# A nanobody against a tetratricopeptide repeat protein

Our target was a tetratricopeptide repeat protein from Rotaria sordida, possibly just one domain of the full protein.

Here is its sequence: MMYFNLARLYYRQENWTTALQIFQKSLNMVFEQDQQHPQLAEICNCLGLTYAHRKDCLKAEHYHRLDVEGAEKILPYDHPDLQRYQYQLEITLLQLNRIGIQHS

The site lay on the target's helices. It offered nonpolar side chains such as Leu27, Phe31, Leu58 and Leu66, the rings of His62 and Tyr63, and the charges of Lys59, Glu69 and Lys73.

The starting binder was this 125-residue nanobody: DVQLVESGGGSVQAGGSLRLSCAASGKTSDLKVMGWFRQAPGKEREGVAAGIISDGKTYYADSVKGRFTVSLDNAENTVYLQMNSLKPEDTALYYCAAVEHYLPYYLKPSQYLYWGQGTQVTVSS

Structure prediction before any mutation:
Amino acid sequence: MMYFNLARLYYRQENWTTALQIFQKSLNMVFEQDQQHPQLAEICNCLGLTYAHRKDCLKAEHYHRLDVEGAEKILPYDHPDLQRYQYQLEITLLQLNRIGIQHS
Amino acid sequence: DVQLVESGGGSVQAGGSLRLSCAASGKTSDLKVMGWFRQAPGKEREGVAAGIISDGKTYYADSVKGRFTVSLDNAENTVYLQMNSLKPEDTALYYCAAVEHYLPYYLKPSQYLYWGQGTQVTVSS
Repeated sequence: MMYFNLARLYYRQENWTTALQIFQKSLNMVFEQDQQHPQLAEICNCLGLTYAHRKDCLKAEHYHRLDVEGAEKILPYDHPDLQRYQYQLEITLLQLNRIGIQHS
Repeated sequence: DVQLVESGGGSVQAGGSLRLSCAASGKTSDLKVMGWFRQAPGKEREGVAAGIISDGKTYYADSVKGRFTVSLDNAENTVYLQMNSLKPEDTALYYCAAVEHYLPYYLKPSQYLYWGQGTQVTVSS
């Protein structure tokens, strides 16, 4: 909980490296306390967004797939948070396609 | 990033034993979980065993419980899979996998970020 808010502070300051380290610590701590904690999906979403800012779209995809998968197990199909996570995964997949074009 | 290299595969008769090794190199200090997966021809990749690096807690597929043992050597960044009482249905390409988070379903391939190229295990009747 406390680490999540600290990571978001660094994220807002555009300190992606520090934000990633603290988001990852938050994810592992919350999971150890409750493997079904509703915050797990949101932390994964923040990791996905932060990796996207670092232009690491493969890791962004990894965490966005995890946030959708986690939310689908506990949220109804029409829940706004699930729809937001699914949208962010779609954006990430489009970015992966564009990066592949730019790299070739 | 992290590179994983499996070794120890081979051919054995049913009832035999093999020990697989997986060495991790690169930025290994953030790794939290390592595991073993397998894929037989025409089948989906399935989880076999996994271990948590920090405390050595282990997880096994029901089909291998009591026969397979996963162990971790944190000093060498290596995970092992001791396979005893092998059966023909254990024949598969065995993969090592690793990740920097603890998320649920330690035996699900989607939870893992880093993968080796695999080592073949063949068990004849």

Numbering runs sequentially along each chain, with no antibody scheme applied. Every structure and binding effect I describe was predicted by computer, and none was measured.

At the outset, the nanobody engaged mainly through CDR3, its third binding loop. Its His101 lay against the target's Leu27, Tyr63 and Leu66 and hydrogen-bonded to His62, while its Lys108 formed a salt bridge with target Glu69. A script chose the edits, always applying them to the running best binder, and I will compare each design with that parent.

## The two flanks: target Phe31 and Lys59

The first design carried Tyr102Arg in CDR3, and predicted affinity was about the same. The tyrosine had rested on the target's Asn28, Phe31 and Glu32, with a backbone hydrogen bond to Asn28. Arginine kept Phe31 and formed a salt bridge with Glu32, but let go of Asn28, and binder Tyr114 lost its hydrogen bond to target Lys59. Gains and losses may have cancelled, and the start remained the running best.

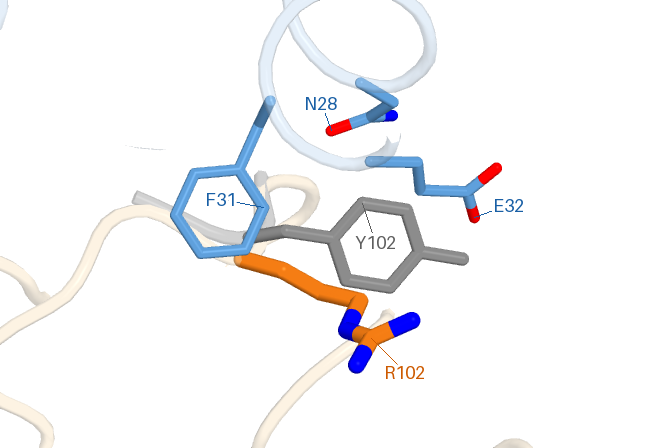
Tyr102Arg is shown with the old side chain in gray, the new one in orange, and target Asn28, Phe31 and Glu32 in blue. The close-ups each come from a single predicted structure, whose polar contacts are dashed; the description keeps to bonds found in a majority of the models.

With Leu113Phe, near the end of CDR3, the modelled interface improved. Leucine had touched the target's Lys59 and His62, and phenylalanine reached Leu58 as well, suggesting that the broad ring covered this patch more fully. Elsewhere, binder Glu100 replaced framework Asp1 as the salt-bridge partner of Lys59 and lost its hydrogen bond to target Tyr63, while binder His101 came off target Leu66. This design became the running best.

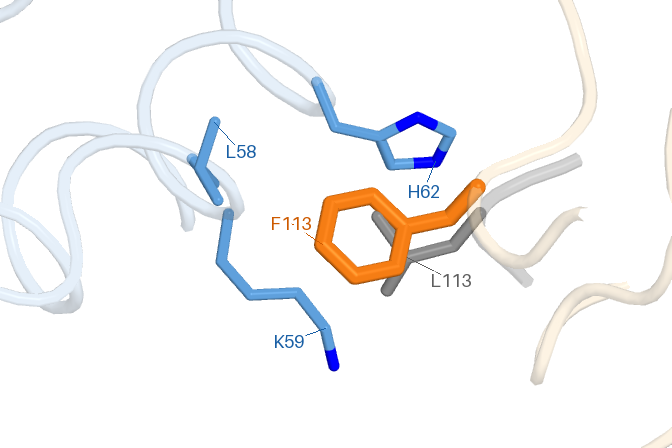
Leu113Phe is shown beside target Leu58, Lys59 and His62.

Next door, Tyr114Arg made predicted affinity far lower. The tyrosine had hydrogen-bonded to target Lys59, whereas the arginine variant could not be placed reliably on the target. A positive charge beside a lysine was a plausible culprit, though there were no trustworthy new contacts to inspect. Tyr114 stayed.

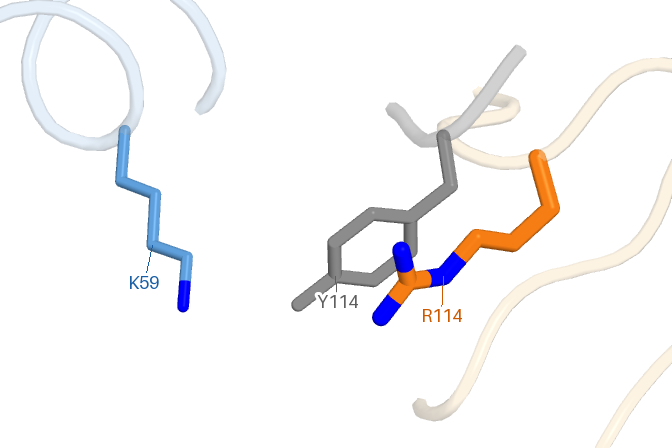
Tyr114Arg is shown with target Lys59.

## The surface between target Phe31 and Glu69

The next design introduced Ser110Leu in CDR3, and predicted affinity increased. Serine had only grazed target Glu69, but leucine settled against both Leu66 and Glu69. Binder Tyr105 also gained contact with those two residues, although binder Gln111 lost its hydrogen bond to Glu69. Burying more nonpolar surface probably outweighed that bond. Leu110 joined Phe113 in the running best.

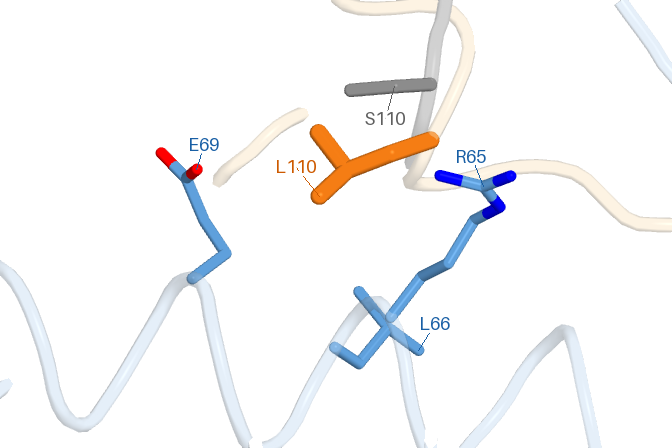
Ser110Leu is shown near target Arg65, Leu66 and Glu69.

Earlier in the loop came Leu103Met, and the modelled interface deteriorated. Leucine had nestled among the target's Phe31, Leu40 and Leu66, while methionine merely brushed Phe31. Binder Tyr105 lost its hold on target Leu66 and Glu69, although the Gln111 hydrogen bond returned. Both side chains are hydrophobic, so shape seemed to be the issue. Leucine was retained.

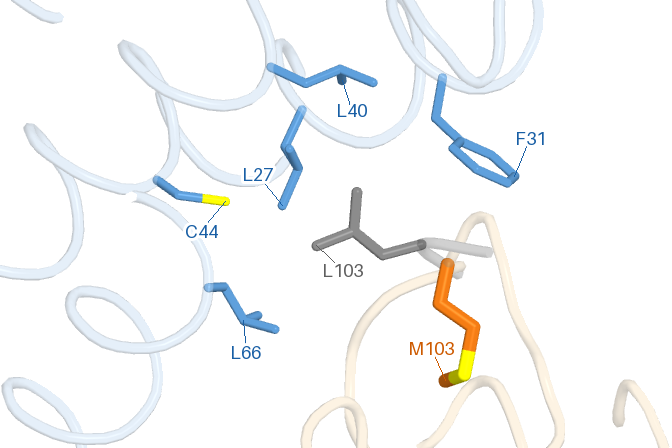
Leu103Met is shown among target Leu27, Phe31, Leu40, Cys44 and Leu66.

One design combined Tyr102Asn with Leu103Val, and predicted affinity decreased sharply. Tyr102 had been touching target Asn28 and Phe31, and asparagine kept only Phe31. Valine, shorter than leucine, lost target Leu40 and Leu66 and scarcely reached Phe31, while binder Tyr105 also lost Leu66. An underfilled hydrophobic patch was a reasonable explanation, but this design could not separate the two edits. The pair was dropped.

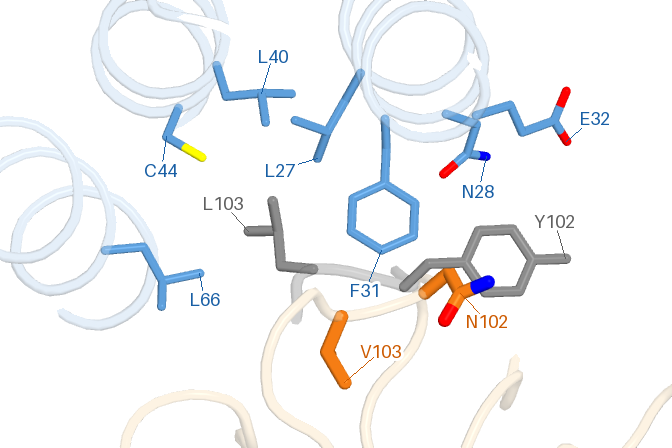
Tyr102Asn and Leu103Val are shown with target residues including Asn28, Phe31, Leu40 and Leu66.

Tyr106Trp, in the middle of CDR3, left predicted affinity essentially unchanged. Tyrosine had made only glancing contact with target Phe31, and the larger tryptophan lay properly against it. Notice that an added contact need not bring a predicted gain. The running best kept its tyrosine.

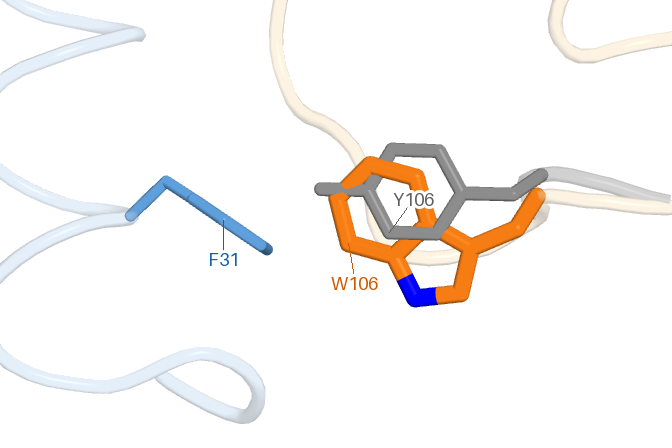
Tyr106Trp is shown next to target Phe31.

## Around the charges: target Lys59, Glu69 and Lys73

Tyr114Arg came up again, now on the binder carrying Leu110, and predicted affinity was again much lower. The tyrosine that hydrogen-bonded to target Lys59 was gone, and no dependable arrangement of the complex emerged. The edit was thus discarded in both backgrounds.

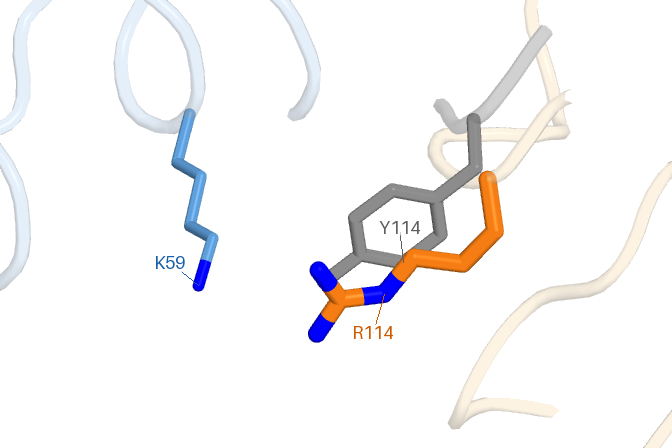
Target Lys59 is drawn alongside Tyr114Arg.

What about Tyr105Gly, which removed a whole CDR3 side chain? Predicted affinity held about level. The tyrosine had spread across the target's Leu66, Glu69 and Lys73, while glycine made no lasting contact. The contacts did not explain why so much could be lost so cheaply. The running best stayed as it was.

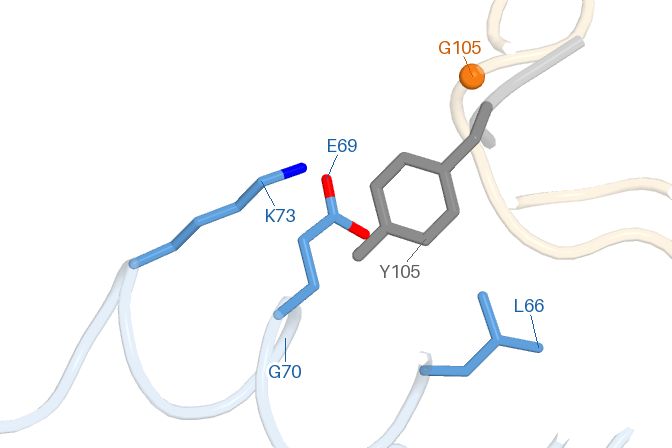
Tyr105Gly is shown with target Leu66, Glu69, Gly70 and Lys73.

Near the start of CDR3, Glu100Thr decreased predicted affinity. Glutamate had formed a salt bridge with target Lys59, and threonine instead made a backbone hydrogen bond to target Asn28. The neutral bond apparently did not make up for the charge pair, and Glu100 was kept.

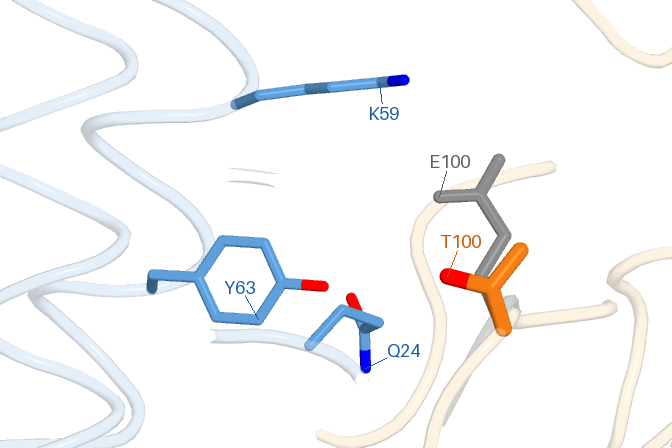
Glu100Thr is shown with target Gln24, Lys59 and Tyr63.

## The patches at target Leu40 and His62

Leu103Ile exchanged one isomer for another, and predicted affinity was lower. Leucine's contacts with target Phe31, Leu40 and Leu66 dwindled to a light touch on Phe31. As with methionine, binder Tyr105 came away from target Leu66 and Glu69, while binder Gln111 regained its hydrogen bond. Isoleucine branches closer to the backbone, so leucine's particular shape probably mattered, and leucine stayed.

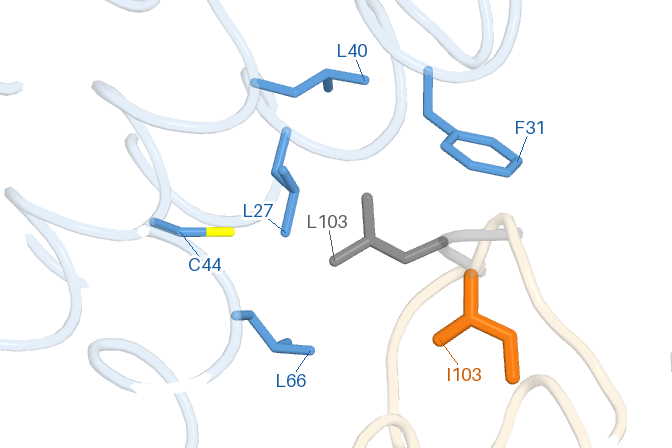
Leu103Ile is shown among target Leu27, Phe31, Leu40, Cys44 and Leu66.

When Phe113Leu restored the starting residue, the modelled interface deteriorated. Leucine still met target Lys59 and His62 but no longer reached Leu58, and binder Lys108 lost its salt bridge to target Glu69. Having seen this exchange in both directions, we had good grounds to infer that the ring's reach was useful. Phe113 remained.

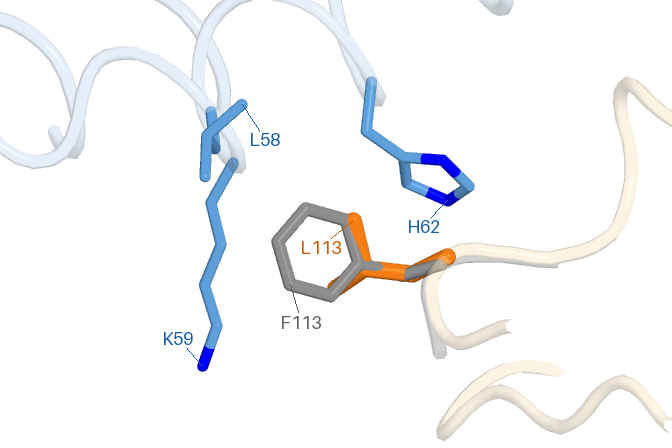
Phe113Leu is shown beside target Leu58, Lys59 and His62.

Its CDR3 neighbor was changed in Tyr112Asp, and predicted affinity decreased steeply. Tyrosine had hardly touched target His62, yet the aspartate variant had no reliable binding position. So faint a contact could not explain the result. Perhaps the ring supported the loop's own shape. The edit was set aside.

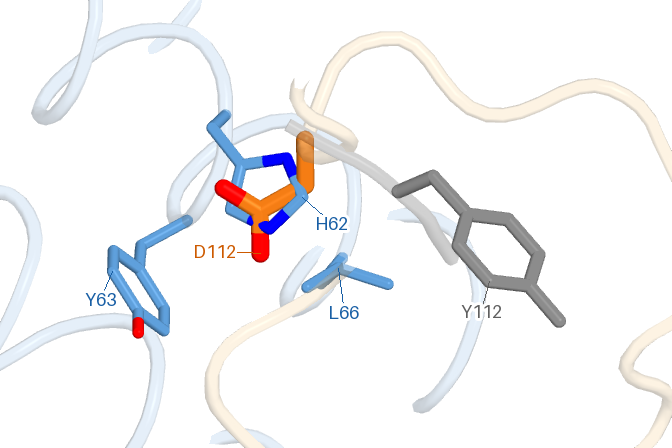
Tyr112Asp is laid onto the earlier design's pose, with target His62, Tyr63 and Leu66.

## The middle of CDR3 and its base

Another design paired Pro104Thr with Tyr105Arg, and the modelled interface deteriorated badly. Proline had rested on target Phe31, whereas threonine only skimmed target Lys73. Arginine kept none of tyrosine's contacts with target Leu66, Glu69 and Lys73. Binder Lys108 lost its salt bridge to Glu69, though it also escaped the like charge of Lys73. Since glycine had been tolerated at 105, losing the ring alone seemed an insufficient explanation. Either new residue could have contributed, and neither was kept.

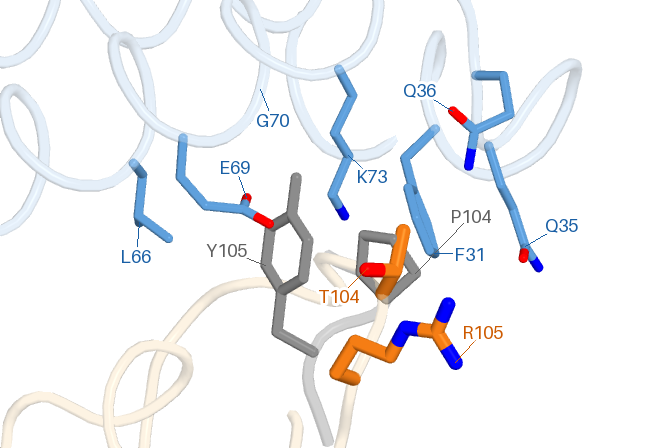
Pro104Thr and Tyr105Arg are shown with target residues including Phe31, Leu66, Glu69 and Lys73.

For Tyr105His together with Tyr106Met, predicted affinity was far lower. Histidine touched and hydrogen-bonded to target Lys73 but gave up Leu66 and Glu69, and methionine lost the faint contact with target Phe31. Further off, binder Leu103 lost target Leu66, and binder Tyr114 lost its bond to target Lys59. That pattern suggested a wider shift of the loop, attributable to neither edit alone. Both tyrosines stayed.

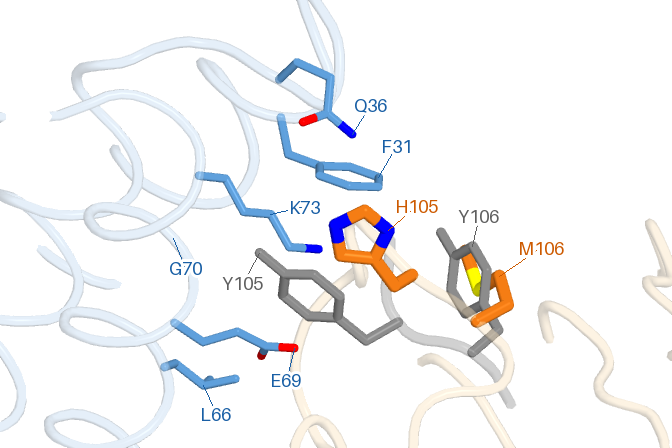
Tyr105His and Tyr106Met are shown with target residues including Phe31, Leu66, Glu69 and Lys73.

Back toward the loop's base, Tyr112Asn brought a large decrease in predicted affinity. Where tyrosine had lightly met target His62, the asparagine variant gave no credible model of the complex. Asparagine is neutral, so charge alone was unlikely to explain the earlier aspartate result. Both edits removed the aromatic ring, which fitted a structural role for Tyr112, and it was retained.

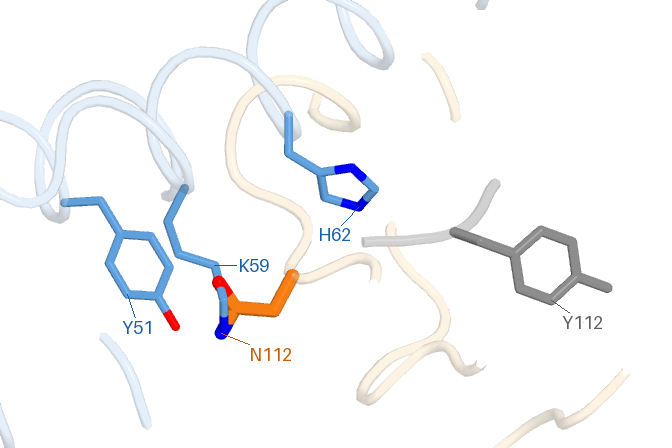
Tyr112Asn is laid onto the earlier design's pose, with target Tyr51, Lys59 and His62.

With Tyr105Trp, the modelled interface deteriorated greatly. Tryptophan kept contact with target Leu66 and Glu69 and traded Lys73 for Gly70. Remember that glycine had also lost Lys73, at no evident cost. The bulkier ring may have been hard to accommodate, although the contacts did not establish that. The running best was unchanged.

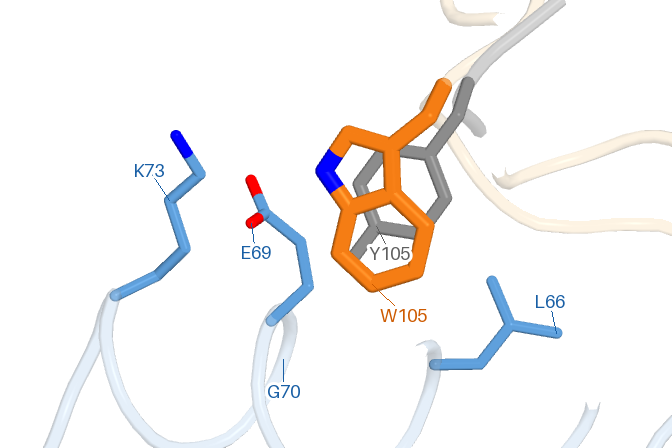
Tyr105Trp is shown with target Leu66, Glu69, Gly70 and Lys73.

Tyr102Asn then appeared alongside Pro104Gly, and predicted affinity was higher. Asparagine kept target Phe31 but lost Asn28, and glycine only brushed the Phe31 on which proline had rested. These thinner contacts did not account for the gain. Glycine and asparagine both allow unusual backbone angles, so the loop may have settled with less strain. Neither edit was tested alone, so the credit went to the pair, which entered the running best.

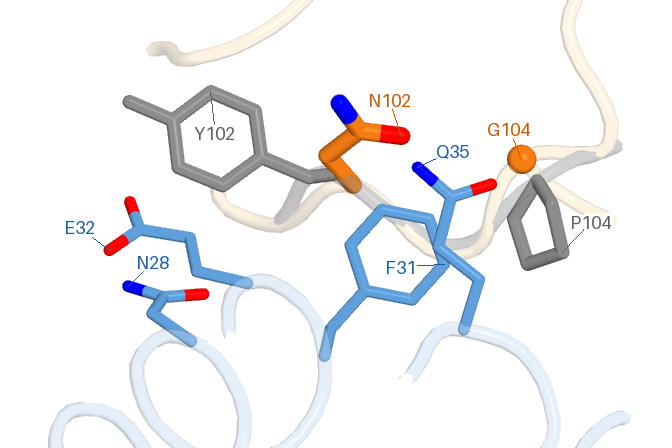
Tyr102Asn and Pro104Gly are shown with target Asn28, Phe31, Glu32 and Gln35.

## The interface as a whole

That design was the best overall, carrying Tyr102Asn, Pro104Gly, Ser110Leu and Leu113Phe. Its predicted affinity was far higher than that of the start, and its interface was modelled with confidence.

Here is its sequence: DVQLVESGGGSVQAGGSLRLSCAASGKTSDLKVMGWFRQAPGKEREGVAAGIISDGKTYYADSVKGRFTVSLDNAENTVYLQMNSLKPEDTALYYCAAVEHNLGYYLKPLQYFYWGQGTQVTVSS

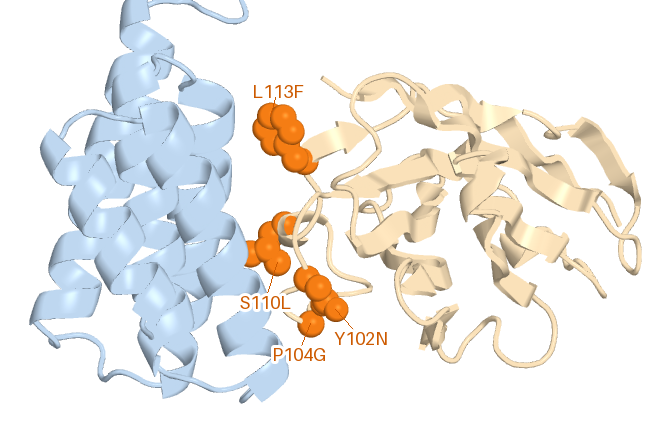
The whole final complex is shown with the target in pale blue, the binder in pale orange, and the side chains that differ from the start as orange spheres.

So what did this target want from a binder? The predictions favored well-fitted nonpolar side chains along CDR3: phenylalanine at 113 over target Leu58, Lys59 and His62, leucine at 110 against target Leu66 and Glu69, and leucine at 103, which ended up against target Leu27 and Leu66. They also favored polar partners for target Lys59, namely an acid at 100 and a hydrogen-bonding tyrosine at 114. Binder His101, never edited, lay against target Leu27, His62 and Tyr63 and hydrogen-bonded to His62. Near target Phe31, asparagine at 102 and glycine at 104 were favored together.

The predictions argued against methionine or isoleucine at 103, threonine at 100, arginine at 114, and small polar replacements for Tyr112, however little that ring touched the target. At 105, tyrosine covered target Leu66, Glu69 and Lys73 and glycine was tolerated, but tryptophan was strongly disfavored, as were the paired edits that put arginine or histidine there.